The target is cytidylate kinase from Archaea.

Target sequence: MIITISGPPGSGKTTVGRLLAEKMEMEFISTGMVFREMAEERGISLPDFGALALENHDIDKELDKRILALAKTKKDLVLEGRLAAHILHLNGIKAFKIWVFAEEKTRAERISGREGKPVPQVVRENRERAECESARYSTIYGIDVNSLAVYDHVVHSDNMTPDEIVAEIIAKWEAN

Starting minibinder: PFRFFDDDDDDDDDDINRRLRPALGGYSRKTLLYFLMQMYFGDDDDTLRITEEIDEMFERRRQ

A model of the two together, with the target as the first chain:
Amino acid sequence: MIITISGPPGSGKTTVGRLLAEKMEMEFISTGMVFREMAEERGISLPDFGALALENHDIDKELDKRILALAKTKKDLVLEGRLAAHILHLNGIKAFKIWVFAEEKTRAERISGREGKPVPQVVRENRERAECESARYSTIYGIDVNSLAVYDHVVHSDNMTPDEIVAEIIAKWEAN
Amino acid sequence: PFRFFDDDDDDDDDDINRRLRPALGGYSRKTLLYFLMQMYFGDDDDTLRITEEIDEMFERRRQ
Repeated sequence: MIITISGPPGSGKTTVGRLLAEKMEMEFISTGMVFREMAEERGISLPDFGALALENHDIDKELDKRILALAKTKKDLVLEGRLAAHILHLNGIKAFKIWVFAEEKTRAERISGREGKPVPQVVRENRERAECESARYSTIYGIDVNSLAVYDHVVHSDNMTPDEIVAEIIAKWEAN
Repeated sequence: PFRFFDDDDDDDDDDINRRLRPALGGYSRKTLLYFLMQMYFGDDDDTLRITEEIDEMFERRRQ
């Protein structure tokens, strides 16, 4: 069975995804891990590979093909990634699709604490990044990433620990 | 075959970048690379290390 974990930066989605996989005894795979493997196969640094991806959306398509192949071959998988739910949905692959929501302020405070940037700068950068992300995915894929319609459940992480969030996801999965 | 991504018969990345430039024209290539890497890695522990590597890459290329 596949569970997808997505969320905006600073939502805690990666921590939640790793902990969920541990508690459910499932494999954890992120799109970042796959992207890193692609760079390693080419023998180039991760930033150099990212620079290629800026200019060539075929890299995005190859990443998605690899994600689909993993989803078709792995028995029990927690898949973390921004487009994970959309990729599986559009290809008819059954998954329990989770969005980890957090308020803009909460996310900015978490990132500020982690990266040492002032909160107002993080808010600005998060908004600018969201604009770039939305434009890229609309142009390349025809996806409105601002819509949450693809997700089966939205968990609100603002005042919850990772353990509490994972417990809610497991409860929703068992009731599914 | 995987048809999730409709290519429009136009596989030239310059065409996509051309259509996106008005919205993205105010961002440096370094900033765009930073945003792209954040899209793949999000909250991963690697985010800070990747940021440092991007900074180093642009420092070397200025030489």

All structures and binding outcomes described here are computed, and none has been measured.

## Mutant 1: Asp13Tyr + Phe41Glu

Asp13Tyr + Phe41Glu scores far below the starting design, which serves as the template. Binder Phe41, in helix 2, rests against target Gly32, Phe35 and Leu46, whereas Asp13 in helix 1 has no consistent partner. The model cannot place the mutant reliably, so its new contacts are unknown. Putting a carboxylate where an aromatic ring covers a nonpolar patch is the likelier cause, though the two replacements are not separated.

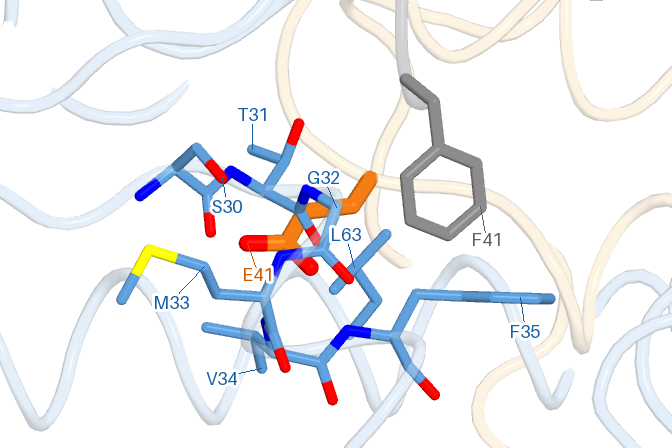
Phe41Glu, with the mutant laid onto the earlier pose near target Gly32, Phe35 and Leu63; the old side chain is gray, the new one orange and target residues blue. Here and below, any dashes link polar atoms that lie close in one sampled model; the description keeps to bonds found in a majority of the models.

## Mutant 2: Leu24Ile + Gly42Ile

With Leu24Ile + Gly42Ile, predicted binding is weaker. In the template, Leu24 in helix 1 makes no regular contact, and Gly42, in the loop after helix 2, just grazes target Lys13 and Arg114. No dependable pose emerges for the mutant. Glycine allows tight turns, so a bulky, branched isoleucine may distort this loop or crowd the target.

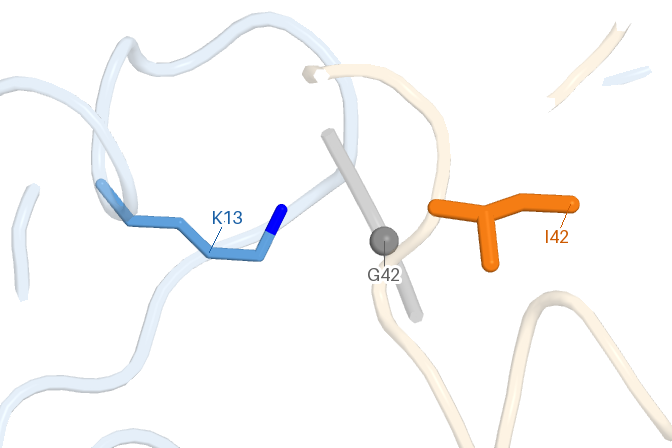
Gly42Ile beside target Lys13.

## Mutant 3: Phe2Leu + Leu33Met

Phe2Leu + Leu33Met is less likely to bind than the template, by the model. Binder Phe2 lies in the N-terminal loop without a stable partner, while Leu33 in helix 2 sits against target Gly50 and Leu54. The mutant's placement is uncertain. Methionine is still hydrophobic, but its longer, more flexible chain may fit this surface less snugly than leucine.

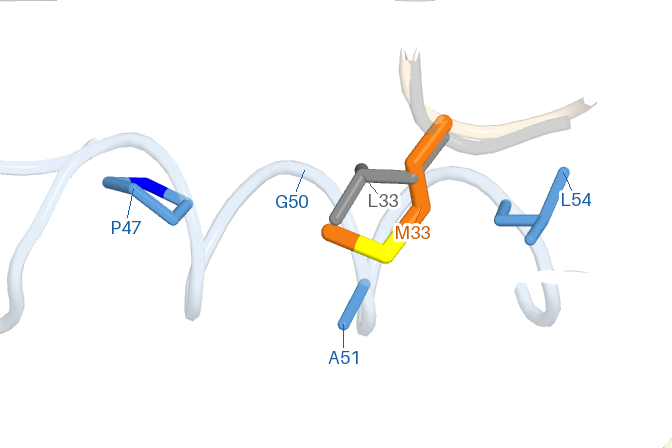
Leu33Met with target Pro47, Gly50, Ala51 and Leu54.

## Mutant 4: Ile16Tyr + Tyr40Lys

Ile16Tyr + Tyr40Lys scores level with the template and is not kept. Binder position 16 makes no lasting contact with either side chain. In helix 2, Lys40 retains the tyrosine's backbone hydrogen bond to target Gly32 and its packing against Phe35 and Leu63, while the hydrogen bond to Asp60 becomes a salt bridge. Lysine's long hydrocarbon stem and charged tip apparently stand in for the ring and hydroxyl. Elsewhere, binder Met39 reaches target Cys132, and binder Asp43 loses its salt bridge to target Lys13.

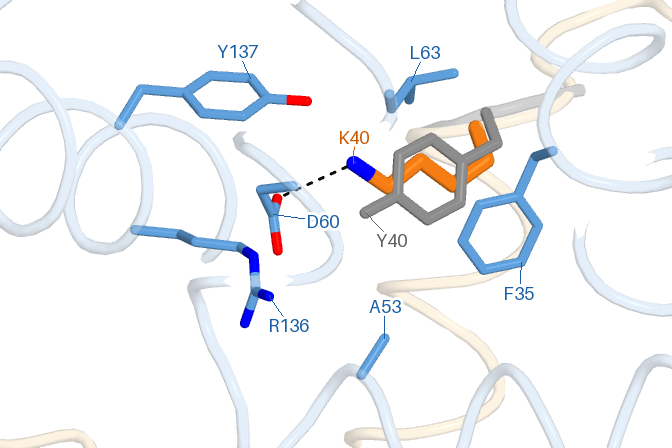
Tyr40Lys among target Phe35, Asp60 and Leu63.

## Mutant 5: Leu32Glu + Phe41Asn

The modelled interface deteriorates with Leu32Glu + Phe41Asn. Both replacements remove hydrophobic side chains from binder helix 2: Leu32 leans on target Leu54, and Phe41 covers target Gly32, Phe35 and Leu46. The mutant has no trustworthy pose. Together with the first mutant, this suggests that position 41 tolerates polar groups poorly, charged or neutral, although Glu32 could also account for the drop.

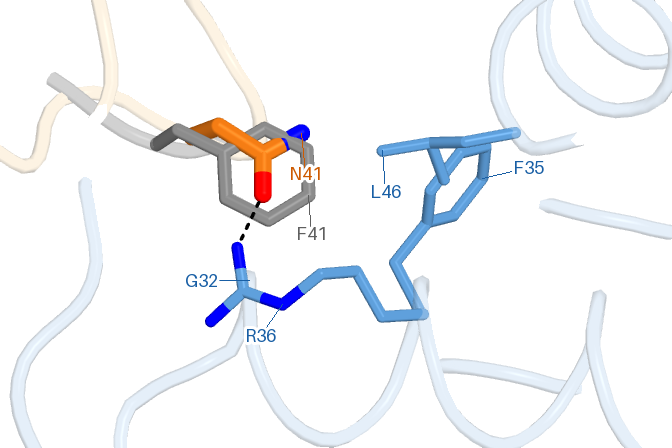
Phe41Asn near target Gly32, Phe35, Arg36 and Leu46.

## Mutant 6: Ile50Thr + Met57Leu

Ile50Thr + Met57Leu scores below the template. These positions lie in binder helix 3, where Ile50 touches target Leu46 and Met57 lies across target Pro47 and Asp48. The model does not settle on a pose for the mutant. Threonine offers less nonpolar surface than isoleucine, and leucine has less reach than methionine, so either could loosen this helix's hold.

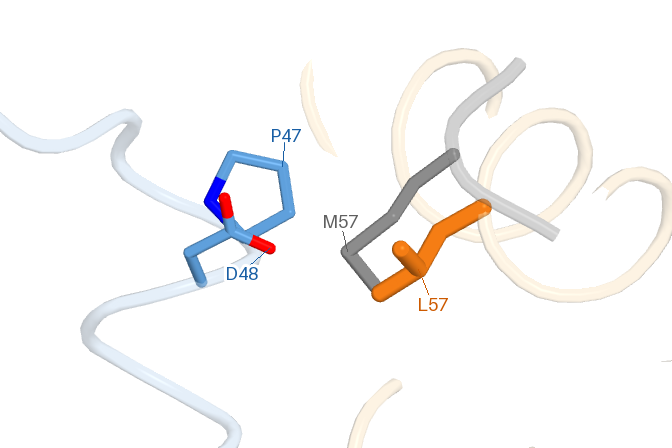
Met57Leu next to target Pro47 and Asp48.

## Mutant 7: Asp7Gln + Met37Gly

Predicted binding weakens with Asp7Gln + Met37Gly. Binder Asp7 is a loop residue with no persistent contact, but Met37 in helix 2 nestles against target Phe35 and Leu46. Again the mutant cannot be positioned with confidence. Glycine removes the whole side chain and tends to destabilize helices, which makes it the more plausible culprit.

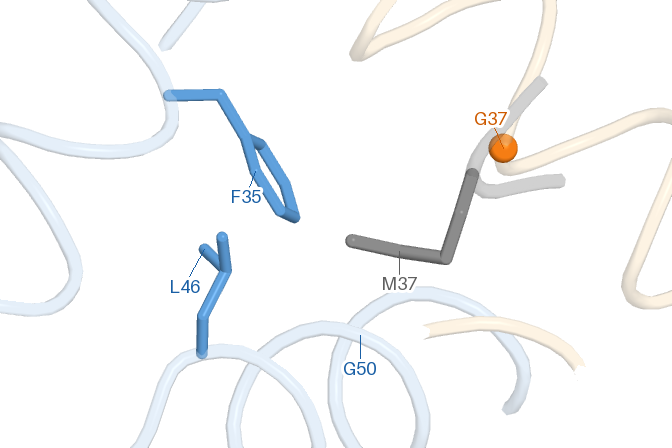
Met37Gly facing target Phe35, Leu46 and Gly50.

## Mutant 8: Met39Asp + Thr47Ile

Met39Asp + Thr47Ile is far more likely to bind, by the model, and becomes the new template. In binder helix 2, Met39 lay against target Glu133, Arg136 and Tyr137. Asp39 instead packs against target Arg129 and forms a salt bridge with it, at the price of sitting near the like-charged Glu133. In helix 3, Thr47 only brushed target Glu115, and Ile47 brushes both Arg114 and Glu115.

The surroundings adjust too. Binder Gly42 gains a backbone hydrogen bond to target Arg114, Asp44 pairs with target Arg36, and Tyr40 packs against target Gly32 while giving up its bond to Asp60. Binder Leu36 leaves target Ala53 and Arg136. The Asp39 salt bridge is an attractive explanation, since this part of the target is highly charged, but Ile47 may contribute, perhaps by steadying its helix.

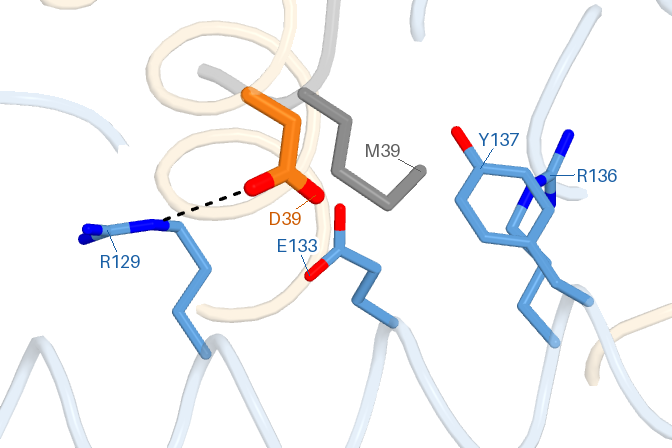
Met39Asp with target Arg129, Glu133, Arg136 and Tyr137.

## Mutant 9: Leu20Phe + Leu48Phe

Leu20Phe + Leu48Phe leaves predicted binding essentially unchanged, so the template stays. Binder Leu20 in helix 1 contacts target Ala135, Arg136 and Thr139, whereas Phe20 shifts to Cys132. In helix 3, Leu48 packs against target Glu115, which Phe48 hardly reaches. Binder Ile16 and Glu53 also lose touch with target His57 and Pro47, respectively. The larger rings seem to be accommodated without offering any advantage.

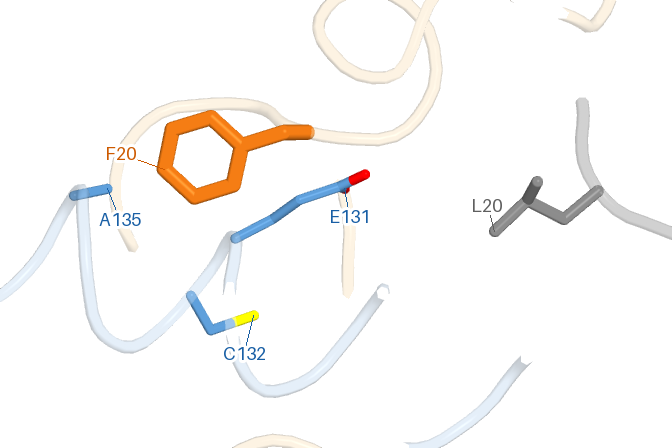
Leu20Phe, with the old binder laid onto the new pose, near target Glu131, Cys132 and Ala135.

## Mutant 10: Asp13Asn + Phe35Tyr

The modelled interface improves with Asp13Asn + Phe35Tyr, and both replacements are carried forward. In the template, binder Asp13 sits close to target Asp58, a like charge. Neutral Asn13 removes that repulsion, packs against target Asn56, and hydrogen-bonds to it and to the backbone of His57. One helical turn away, binder Asn17 gains hydrogen bonds to target His57 and the Glu55 backbone.

In helix 2, Tyr35 preserves the phenylalanine's packing against target Glu128, Arg129 and Cys132, and adds a hydrogen bond to Glu128. Binder Leu33 and Met37 lose contact with target Leu54 and Leu46, respectively. Both replacements add polar interactions with little change in shape, and either or both may explain the gain.

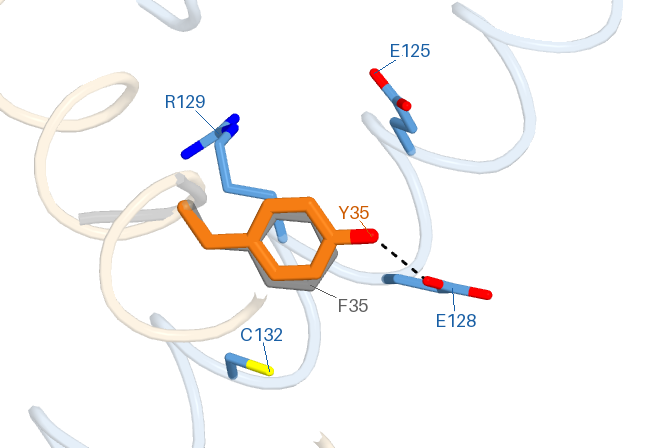
Phe35Tyr alongside target Glu125, Glu128, Arg129 and Cys132.

## Mutant 11: Phe2Tyr + Asp46Ser

Phe2Tyr + Asp46Ser scores about the same as the template and is set aside. Binder position 2 has no steady partner before or after. In helix 3, Ser46 replaces the aspartate's salt bridge to target Arg36 with a hydrogen bond, and binder Arg49 no longer lies close to that arginine. The lost attraction and the relieved repulsion may roughly cancel.

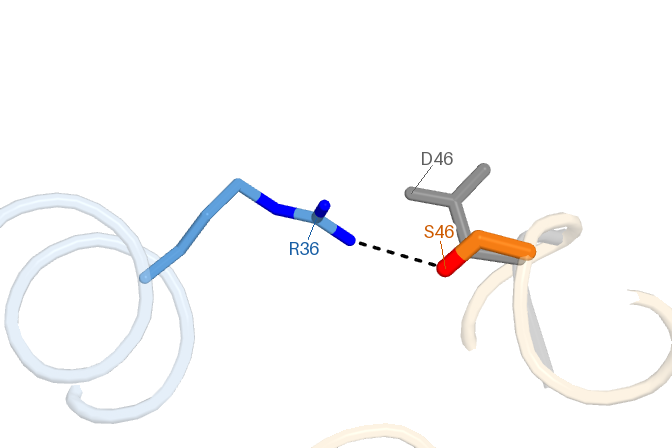
Asp46Ser beside target Arg36.

## Mutant 12: Phe2Val + Leu33Gln

For Phe2Val + Leu33Gln, predicted binding is weaker than the template's. Binder Val2 has no regular contact. Leu33 packs against target Pro47, Gly50 and Ala51; Gln33 hydrogen-bonds to the Pro47 backbone and touches Gly50, Ala51 and Leu54. Some contacts appear elsewhere, including binder Tyr40 to target Asp60, but binder Gln38 loses its bond to target Glu115 and Asp39 stops packing against target Arg129.

A new hydrogen bond may not repay the cost of burying an amide on a nonpolar surface. With the methionine result, this hints that leucine fits position 33 particularly well, although both mutants also remove the ring at position 2.

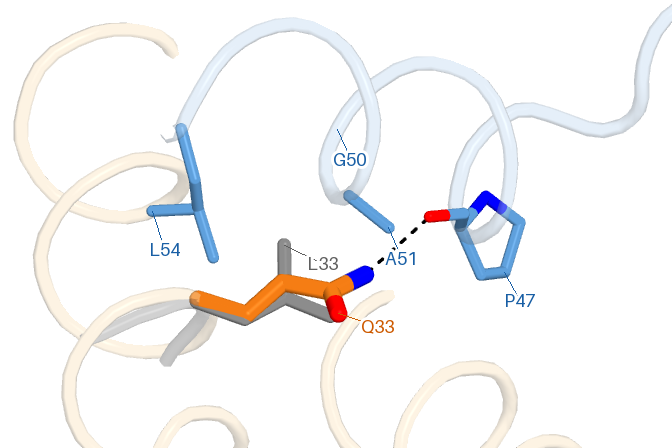
Leu33Gln against target Pro47, Gly50, Ala51 and Leu54.

## Mutant 13: Arg19Val + Asp43Asn

Arg19Val + Asp43Asn scores far below the template. Binder Asp43, in the loop after helix 2, forms salt bridges with target Lys13 and Arg114 and a hydrogen bond to the Gly10 backbone. Asn43 manages only a hydrogen bond to Arg114. This is the kinase's phosphate-binding site, so a preference for negative charge is chemically reasonable.

In helix 1, Arg19 packs against target Thr139 and bonds to its backbone, while Val19 scarcely reaches it. Binder Asn13 also loses its hold on target Asn56 and His57, and new contacts, such as binder Tyr27 to target Glu131, do not compensate. With two regions disturbed, the drop cannot be assigned to one replacement.

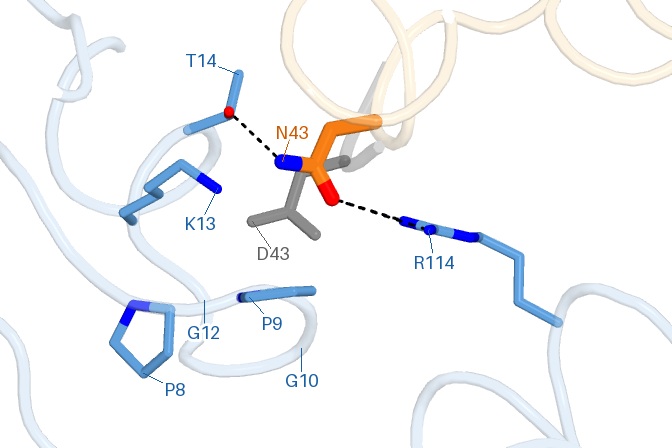
Asp43Asn with target Pro9, Gly10, Gly12, Lys13 and Arg114.

## Mutant 14: Phe2Tyr + Asn13Glu

By the model, Phe2Tyr + Asn13Glu is less likely to bind. Binder Tyr2 again makes no consistent contact. Glu13 packs against target Asn56 and His57 and bonds to the backbones of His57 and Asp58, but it loses the asparagine's hydrogen bond to Asn56 and puts negative charge back beside Asp58. Since Phe2Tyr appeared earlier in a mutant with no net effect, that repulsion is the likelier cause.

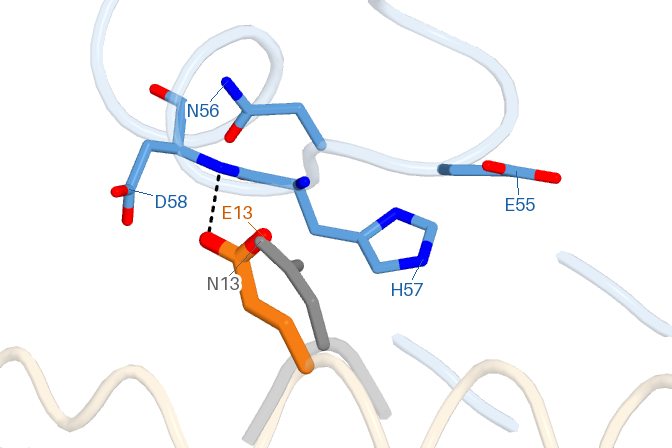
Asn13Glu near target Glu55, Asn56, His57 and Asp58.

## Mutant 15: Pro1Gln + Phe2Tyr

Pro1Gln + Phe2Tyr makes no appreciable difference to predicted binding, and the template is retained. Neither position in the binder's N-terminal loop engages the target steadily, before or after. This strengthens the inference that Glu13 was responsible for the previous result.

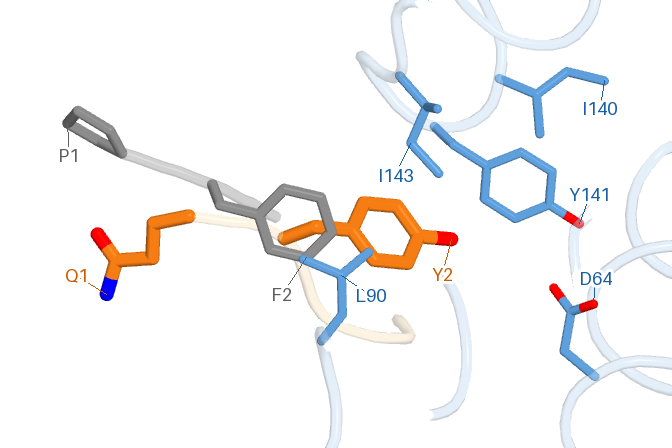
Pro1Gln + Phe2Tyr, shown with target Asp64, Leu90, Ile140, Tyr141 and Ile143.

## Mutant 16: Asp46Ser + Glu53Gln

Asp46Ser + Glu53Gln scores on a par with the template and is not adopted. Binder Ser46 once more trades the salt bridge to target Arg36 for a hydrogen bond, and the like-charge approach of binder Arg49 disappears. Further along helix 3, Gln53 rests on target Pro47 just as the glutamate does. Neither negative charge appears essential.

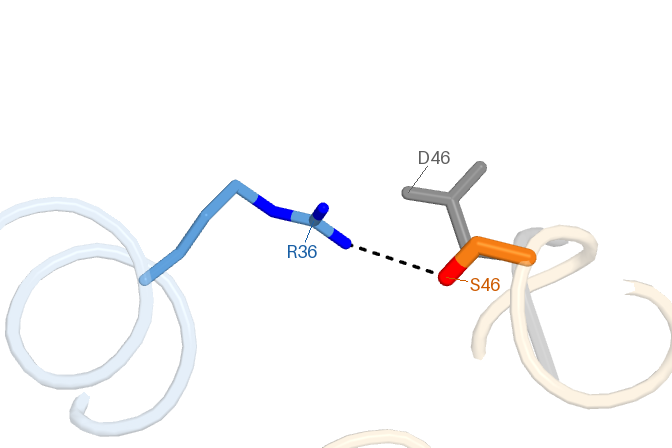
Asp46Ser with target Arg36.

## The resulting design

The best design is mutant 10, which carries Asp13Asn + Phe35Tyr + Met39Asp + Thr47Ile. It scores far above the starting design, and its interface is predicted with confidence.

Final sequence: PFRFFDDDDDDDNDDINRRLRPALGGYSRKTLLYYLMQDYFGDDDDILRITEEIDEMFERRRQ

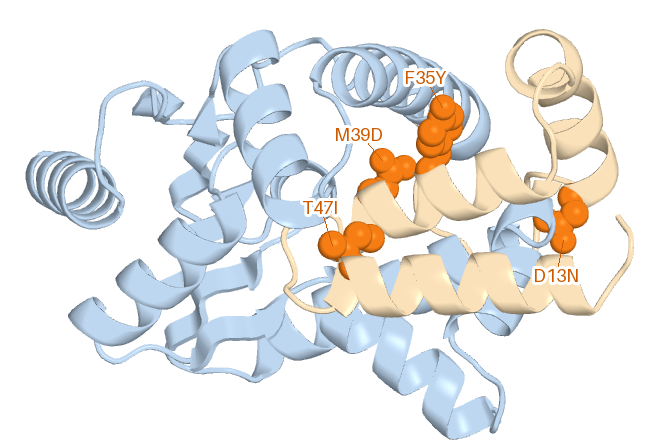
The whole final complex, with the target pale blue, the binder pale orange and side chains that differ from the start as orange spheres.

## What this target wants from a binder

Because replacements came in pairs, these preferences are inferences. The predictions favor a hydrophobic face on binder helix 2, with Leu32, Leu33, Met37 and Phe41 covering the target surface around Phe35, Leu46, Gly50 and Leu54. Ile50 and Met57 in helix 3 extend that cover over target Leu46 and Pro47.

They also favor well-placed charges and hydrogen bonds: binder Asp43 at target Lys13 and Arg114, Asp39 at Arg129 (introduced together with Ile47), Tyr35 at Glu128, Arg19 at Thr139, and neutral Asn13 beside Asn56 and His57. Binder positions 1, 46 and 53 look more forgiving, and position 40 accepts lysine in the starting design.

The predictions argue against polar or truncated side chains on the hydrophobic face, bulk at binder Gly42, removing the charge of binder Asp43, and placing an acidic side chain next to target Asp58.